# Designing a minibinder for ribosomal protein uL24

The target is large ribosomal subunit protein uL24.

Target sequence: MKIKIGDHVRVTTGKNKGKDGKVQQVFPPSQRLIVEGVNKTIKHLRKQRGGQRGQKIEYFAPIHLSNVRLISPKSGVEGRVGFKKIHTEGLVKKVRQICKKGTREDIE

Starting minibinder: QDFFYVPIRKRSDDSEVAYLIVVDDDGEAVYIVRVDLKTGEPEILEGAGLELISSSDNTYVFKDADGNTFVFRVVEQ

Backbone model:
Amino acid sequence: MKIKIGDHVRVTTGKNKGKDGKVQQVFPPSQRLIVEGVNKTIKHLRKQRGGQRGQKIEYFAPIHLSNVRLISPKSGVEGRVGFKKIHTEGLVKKVRQICKKGTREDIE
Amino acid sequence: QDFFYVPIRKRSDDSEVAYLIVVDDDGEAVYIVRVDLKTGEPEILEGAGLELISSSDNTYVFKDADGNTFVFRVVEQ
């Protein structure tokens, strides 16, 4: 998945537009991710048998990766994720880049 | 299968717990399981028809009434 755990991202659309945070979890099959501080949701748990009070759980609900841009840890530049292939000692590696307006910045 | 692991550590008594949460397309929690981190014992708090299929090596597998399977791996972080 082109976005990884630990990446810094900014939300580009929806009710969380403009918020940024670190990626805490990724879900490749659905192309969703959890971003700290983004899409905060509260679930109230019902009172349990045995007389406990009801509880609330706060969590960051997943958002679709198409709604975020990657933020460079080096420069702070925001853009889409690109890749380049590196050929070293008979191996092919893909490294990520941030792509903006015809420029590319390596982030790995 | 999609699954969410949300390690919400909450002390309800003198124990630490984790919450395993499955959400729908709108981000609403539809299944919530509380795991006691000392014993590994899961308790289903939300989710009619959700059943524990297996628990081993901090991995929990549940199945709902529609036959969907949910796999959670609880890690210490």
């Amino acid at each position: 998945m082109k976005i990884k755990i630990g990446d810094h991202v900014r939300v580009t659309t929806g009710k969380n537009k403009g918020k940024d945070g670190k990626v805490q979890q990724v879900f490749p099959p659905s192309q969703r991710l959890i971003v700290e501080g983004v899409n905060k949701t509260i679930k109230h748990l019902r009172k349990q048998r045995g007389g406990q009070r009801g509880q609330k759980i706060e969590y960051f609900a997943p958002i679709h990766l198409s709604n975020v841009r990657l933020i460079s840890p080096k420069s702070g530049v925001e853009g889409r994720v690109g890749f380049k292939k590196i050929h070293t000692e008979g191996l092919v590696k893909k490294v990520r880049q941030i792509c903006k307006k015809g420029t590319r910045e390596d982030i790995e | 299968q999609d699954f969410f692991y949300v390690p919400i550590r909450k002390r309800s008594d003198d124990s630490e717990v984790a919450y395993l949460i499955v959400v729908d397309d709108d981000g609403e929690a539809v299944y919530i399981v509380r795991v006691d981190l000392k014993t590994g014992e899961p308790e289903i708090l939300e989710g009619a028809g959700l059943e524990l299929i297996s628990s081993s090596d901090n991995t929990y597998v549940f199945k709902d009434a529609d036959g969907n399977t949910f796999v959670f791996r609880v890690v210490e972080q």

All structures and binding effects here are computed rather than measured, so they may be mistaken.

## The binder's sheet and its loops

What does the mutation K10A do in the binder's first strand? Predicted binding is unchanged. Neither lysine nor alanine keeps a lasting contact with the target, so there is apparently little to lose. The starting design remains the parent sequence.

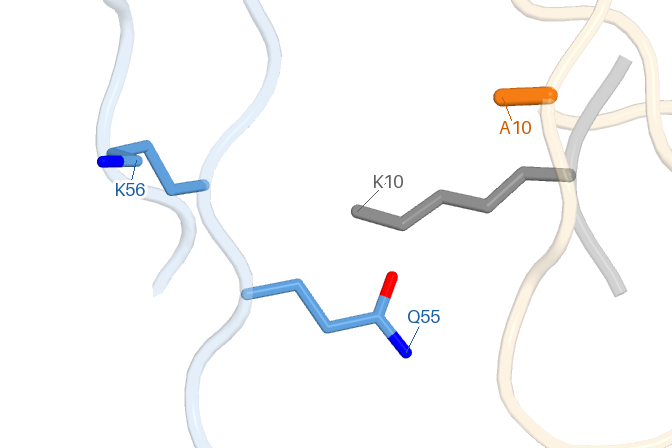
K10A near target Q55 and K56, with the old side chain gray, the new one orange and target residues blue. Throughout, dashed lines are the polar contacts of just the one model drawn; the description keeps to bonds found in a majority of the models.

How about V6L+G27R, in the first strand and a loop? This candidate is less likely to bind, by the model, which cannot place it reliably. In the parent sequence, V6 grazes target Q25, I34 and Y59, and the backbone of G27 hydrogen-bonds to target Y59. Leucine may crowd the interface, or arginine may strain a loop suited to glycine.

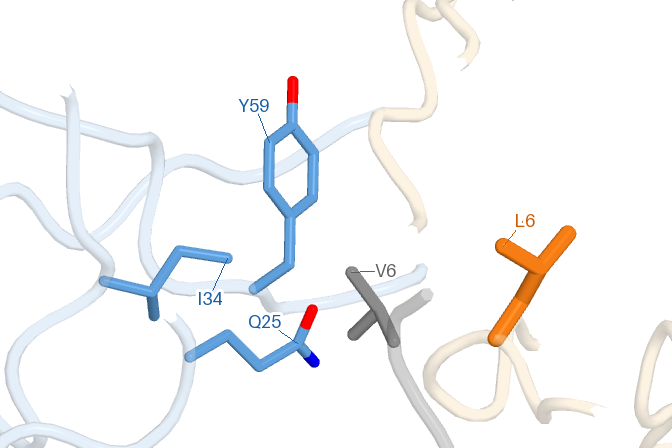
V6L laid onto the parent's pose, with target Q25, I34 and Y59.

Can a loop and the third strand take D13S+I32L? Predicted binding is reduced, and the binder's position becomes uncertain. D13 has no stable contact, whereas I32 rests against target K43 and I57. That makes leucine's different branching the likelier cause, though the mutations are not tested separately.

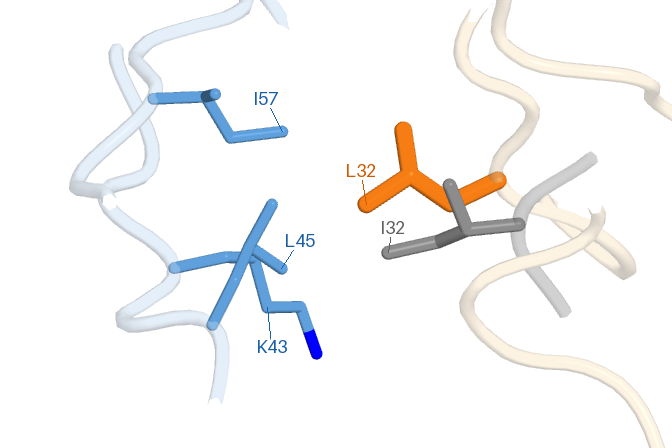
I32L with target K43, L45 and I57.

What follows from F4Y+E46A, in the first and fourth strands? Predicted binding stays about level. F4 lies against target P62, while tyrosine only brushes target Q25. Position 46 trades a faint touch on target K43 for one on target L45. The contacts do not explain why leaving P62 costs so little.

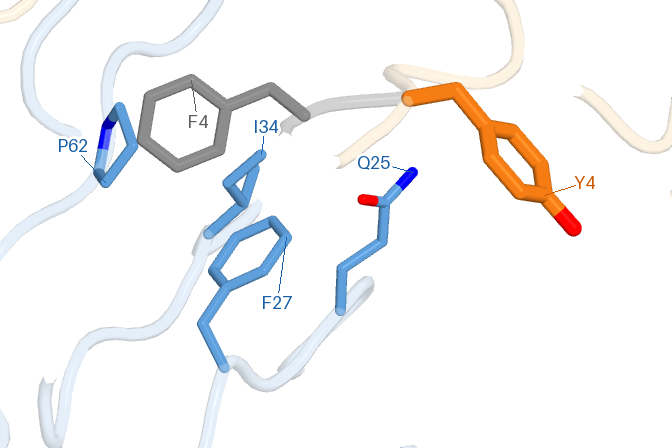
F4Y with target Q25, F27, I34 and P62.

And Y5V+I21K, in the first and second strands? The model finds binding less likely and settles on no dependable arrangement. Y5 only skims target Q25 and F27, but I21 sits against target Y59. Putting a charge into that hydrophobic contact is a plausible cause.

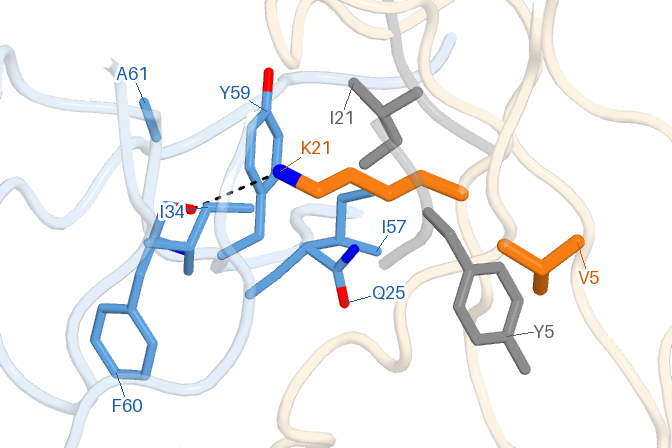
Y5V+I21K with target Q25, I34, I57, Y59, F60 and A61.

Does K10H make a difference in the first strand? It leaves predicted binding much the same. Histidine just reaches target K56 where lysine had no regular partner, again suggesting a peripheral position. The parent sequence is still the starting design.

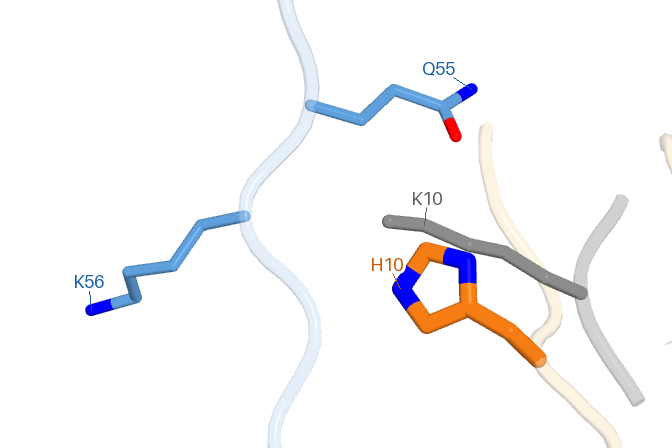
K10H with target Q55 and K56.

## The second strand

What happens when Y19G removes a side chain from the second strand? Predicted binding is reduced, with no trustworthy placement. Y19 hydrogen-bonds to target Q55 and leans on target I57. Glycine offers neither hydroxyl nor ring, and its flexibility may also loosen the strand.

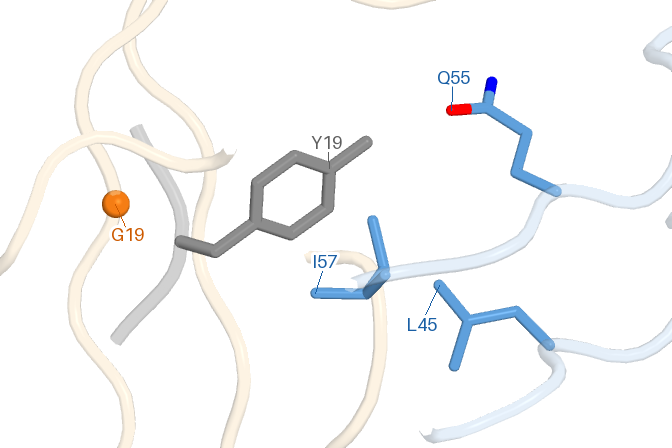
Y19G with target L45, Q55 and I57.

What of I21L, two residues along? The candidate is about as likely to bind, by the model. Isoleucine contacts target Y59, and leucine contacts both Y59 and I57. Either medium-sized hydrophobic side chain seems to serve.

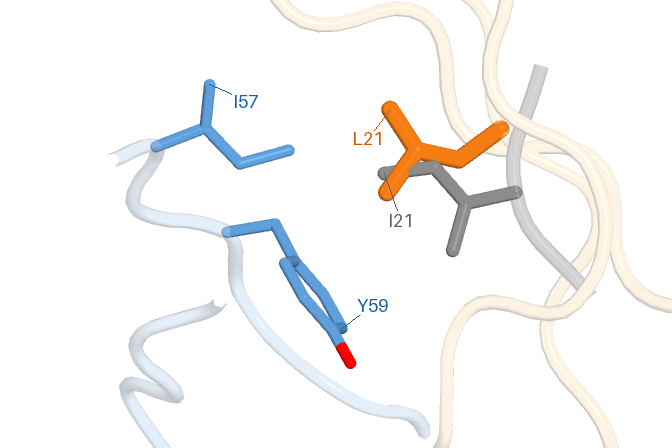
I21L with target I57 and Y59.

How does Y19E+A29G fare, in this strand and the loop after it? Predicted binding falls, and the modelled complex is unreliable. Glutamate can hydrogen-bond but is a poor substitute for a ring against target I57. Glycine removes the methyl group of A29, a residue that touches target Y59 and bonds to it through the backbone. Either could matter, although both replacements of Y19 point toward a need for its ring.

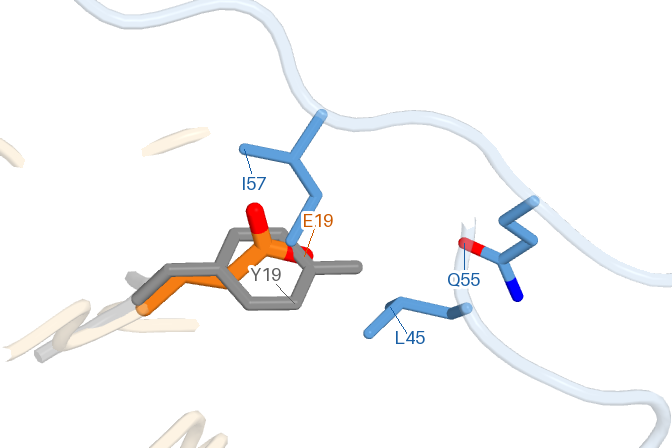
Y19E laid onto the parent's pose, with target L45, Q55 and I57.

What about K10L+I21Y, in the first and second strands? This pair is less likely to bind, by the model, and has no well-defined placement. Since position 10 accepts alanine and histidine, suspicion falls on the tyrosine, which may be too bulky for isoleucine's space against target Y59. The starting design continues as the parent sequence.

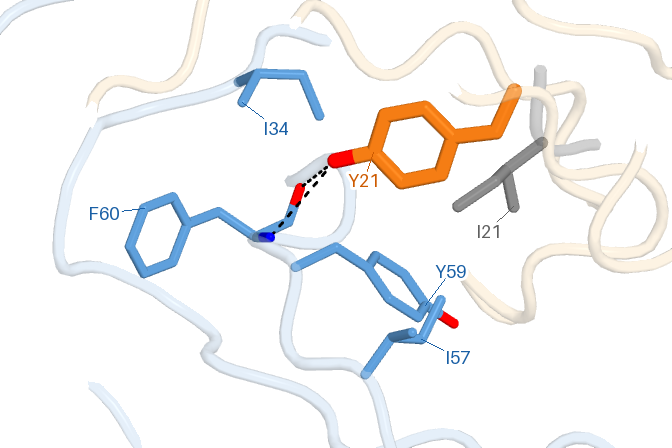
I21Y with target I34, I57, Y59 and F60.

## Across the face of the sheet

What does P7V+I32V do in the first and third strands? Predicted binding is improved, and this becomes the parent sequence. V32 meets target L45 and I57, where isoleucine met K43 and I57. V7 gives up proline's faint touch on target Q25. Binder I8 now reaches target Y59 and binder I21 reaches target I57, while binder V23 leaves target P62.

Valine suits a strand better than proline does, and at position 32 it keeps the branching near the backbone that leucine lacks. Either mutation could account for the gain.

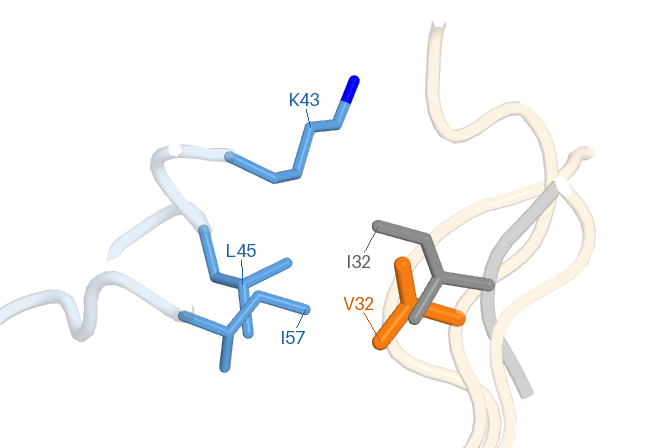
I32V with target K43, L45 and I57.

Does reversing a fourth-strand charge with E43K matter? Predicted binding is unchanged. Neither side chain holds on to the target, which probably explains the indifference, and the parent keeps E43.

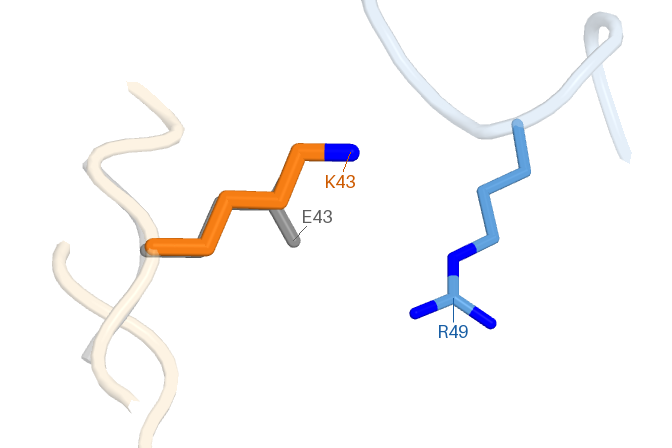
E43K near target R49.

How does the first strand respond to F4M? The model rates binding about equally likely. In the current parent, F4 nestles among target F27, S30, R32 and P62, and methionine keeps all but S30. A flexible hydrophobic chain can apparently stand in for the ring, but it is not carried forward.

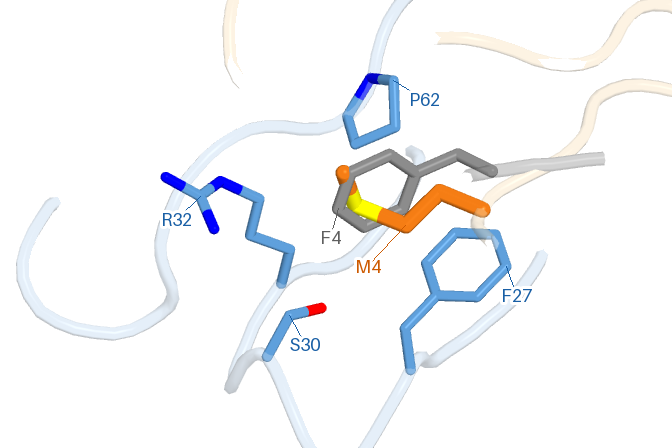
F4M with target F27, S30, R32 and P62.

What if the second strand changes too, in F4M+V23Y? Predicted binding is reduced. V23 lies against target Y59, whereas tyrosine spreads across target I34, Y59 and P62, and the binder shifts. M4 now only grazes target F27. Binder I8 and G27 lose their contacts with target Y59, and binder I21 loses target I57, despite new contacts elsewhere. Because F4M alone is neutral, the large tyrosine probably pushes the binder out of place.

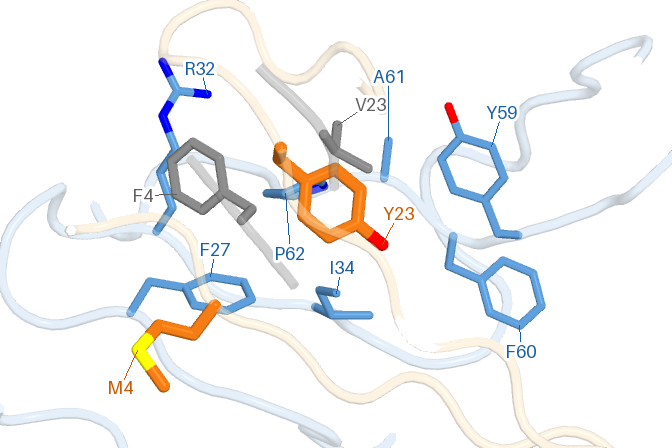
F4M+V23Y with target F27, R32, I34, Y59, F60, A61 and P62.

## The N-terminal edge and the periphery

What comes of Y5D in the first strand? The candidate is more likely to bind, by the model, and becomes the parent sequence. Tyrosine's loose contacts with target Q25, F27 and I34 give way to a backbone hydrogen bond with Q25. Shedding the ring may let the strand settle against the target.

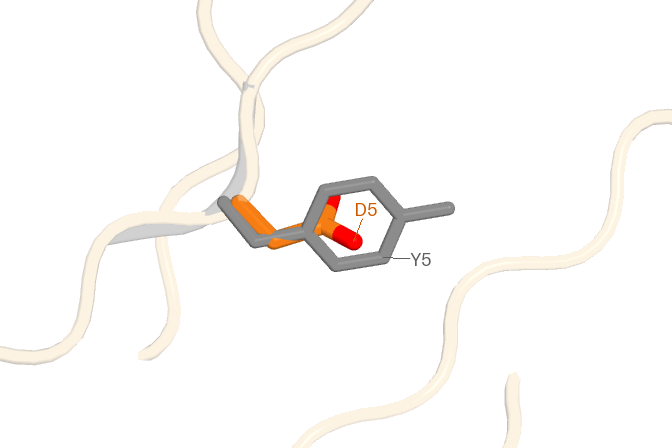
Y5D, with no target residue close enough to be drawn.

And D2E+I8L, in the N-terminal loop and first strand? Predicted binding is improved, and both mutations are kept. The longer E2 hydrogen-bonds to target S30, which D2 only brushes in the parent, while L8 retains isoleucine's contact with target Y59.

Hydrogen bonds also rearrange. Binder V7, R34 and L45 gain bonds to target Q25, Q55 and Q48 respectively, while binder Y19 and D25 lose theirs to target Q55 and R32. The benefit cannot be assigned to one mutation.

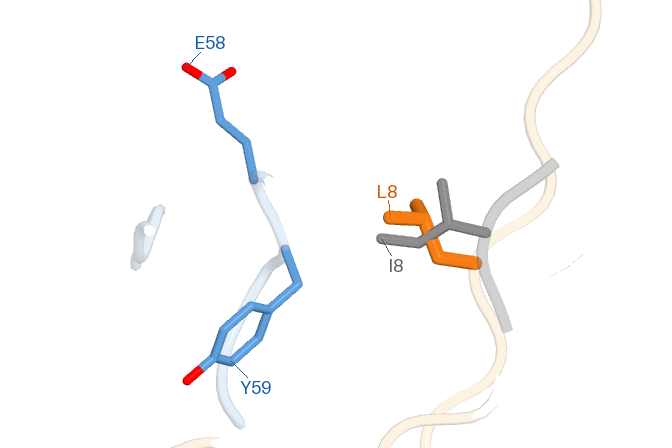
I8L with target E58 and Y59.

What does D5P do at that first-strand position? The model finds binding more likely, making this the parent sequence. Proline keeps the backbone hydrogen bond to target Q25, presumably through its carbonyl, and adds a contact with target F27. Binder V23 regains target P62, while binder R34 loses its bond to target Q55. The compact ring may supply hydrophobic contact without tyrosine's bulk, and aspartate's charge is evidently dispensable.

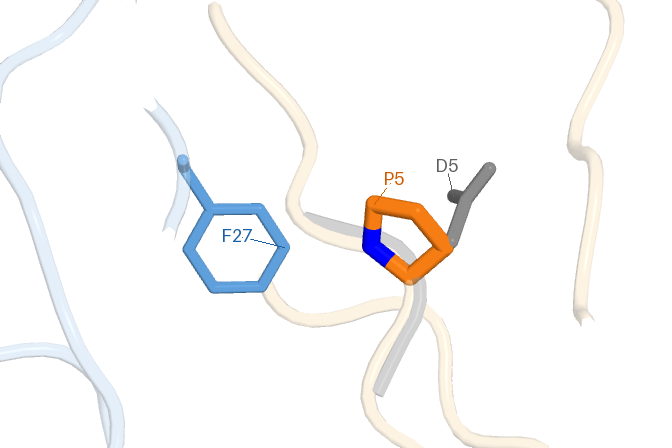
D5P with target F27.

Do the lysines of S15K+E43K, in the second and fourth strands, have an effect? Predicted binding holds steady, so neither is kept. Position 15 has no lasting contact before or after, and binder K43 only just reaches target Q48, where glutamate had no partner.

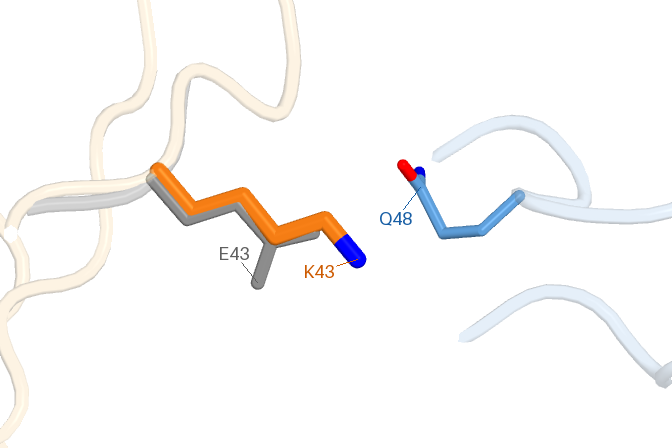
E43K with target Q48.

## The whole interface

The best design carries D2E+Y5P+P7V+I8L+I32V. By the model, it is far more likely to bind than the starting design, and its interface is predicted with confidence.

Its sequence: QEFFPVVLRKRSDDSEVAYLIVVDDDGEAVYVVRVDLKTGEPEILEGAGLELISSSDNTYVFKDADGNTFVFRVVEQ

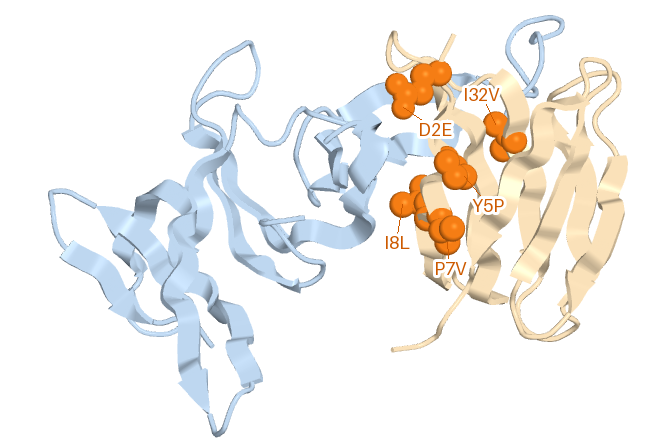
The final complex, with the target pale blue, the binder pale orange and side chains that differ from the start as orange spheres.

The predictions favor a hydrophobic sheet face over target L45, I57, Y59 and P62. Binder L8, I21, V23 and A29 surround target Y59, while binder Y19, I21 and V32 cover target I57. This face appears to suit a ring at position 19, isoleucine or leucine at 21, and valine at 23 and 32. The backbones of binder G27 and A29 add hydrogen bonds to target Y59, and binder E46 forms a salt bridge with target K43.

Along the first strand, the model favors backbone bonds from binder positions 5 and 7 to target Q25, with proline at 5 against target F27. Phenylalanine or methionine at 4 fits beside target F27, R32 and P62, and glutamate at 2 reaches target S30. Binder positions 10, 15 and 43 appear tolerant.

The predictions argue against removing the ring of binder Y19. With less certainty, because these mutations come in pairs, they also discourage charge at 21, tyrosine at 21 or 23, leucine at 32, and the combination V6L+G27R.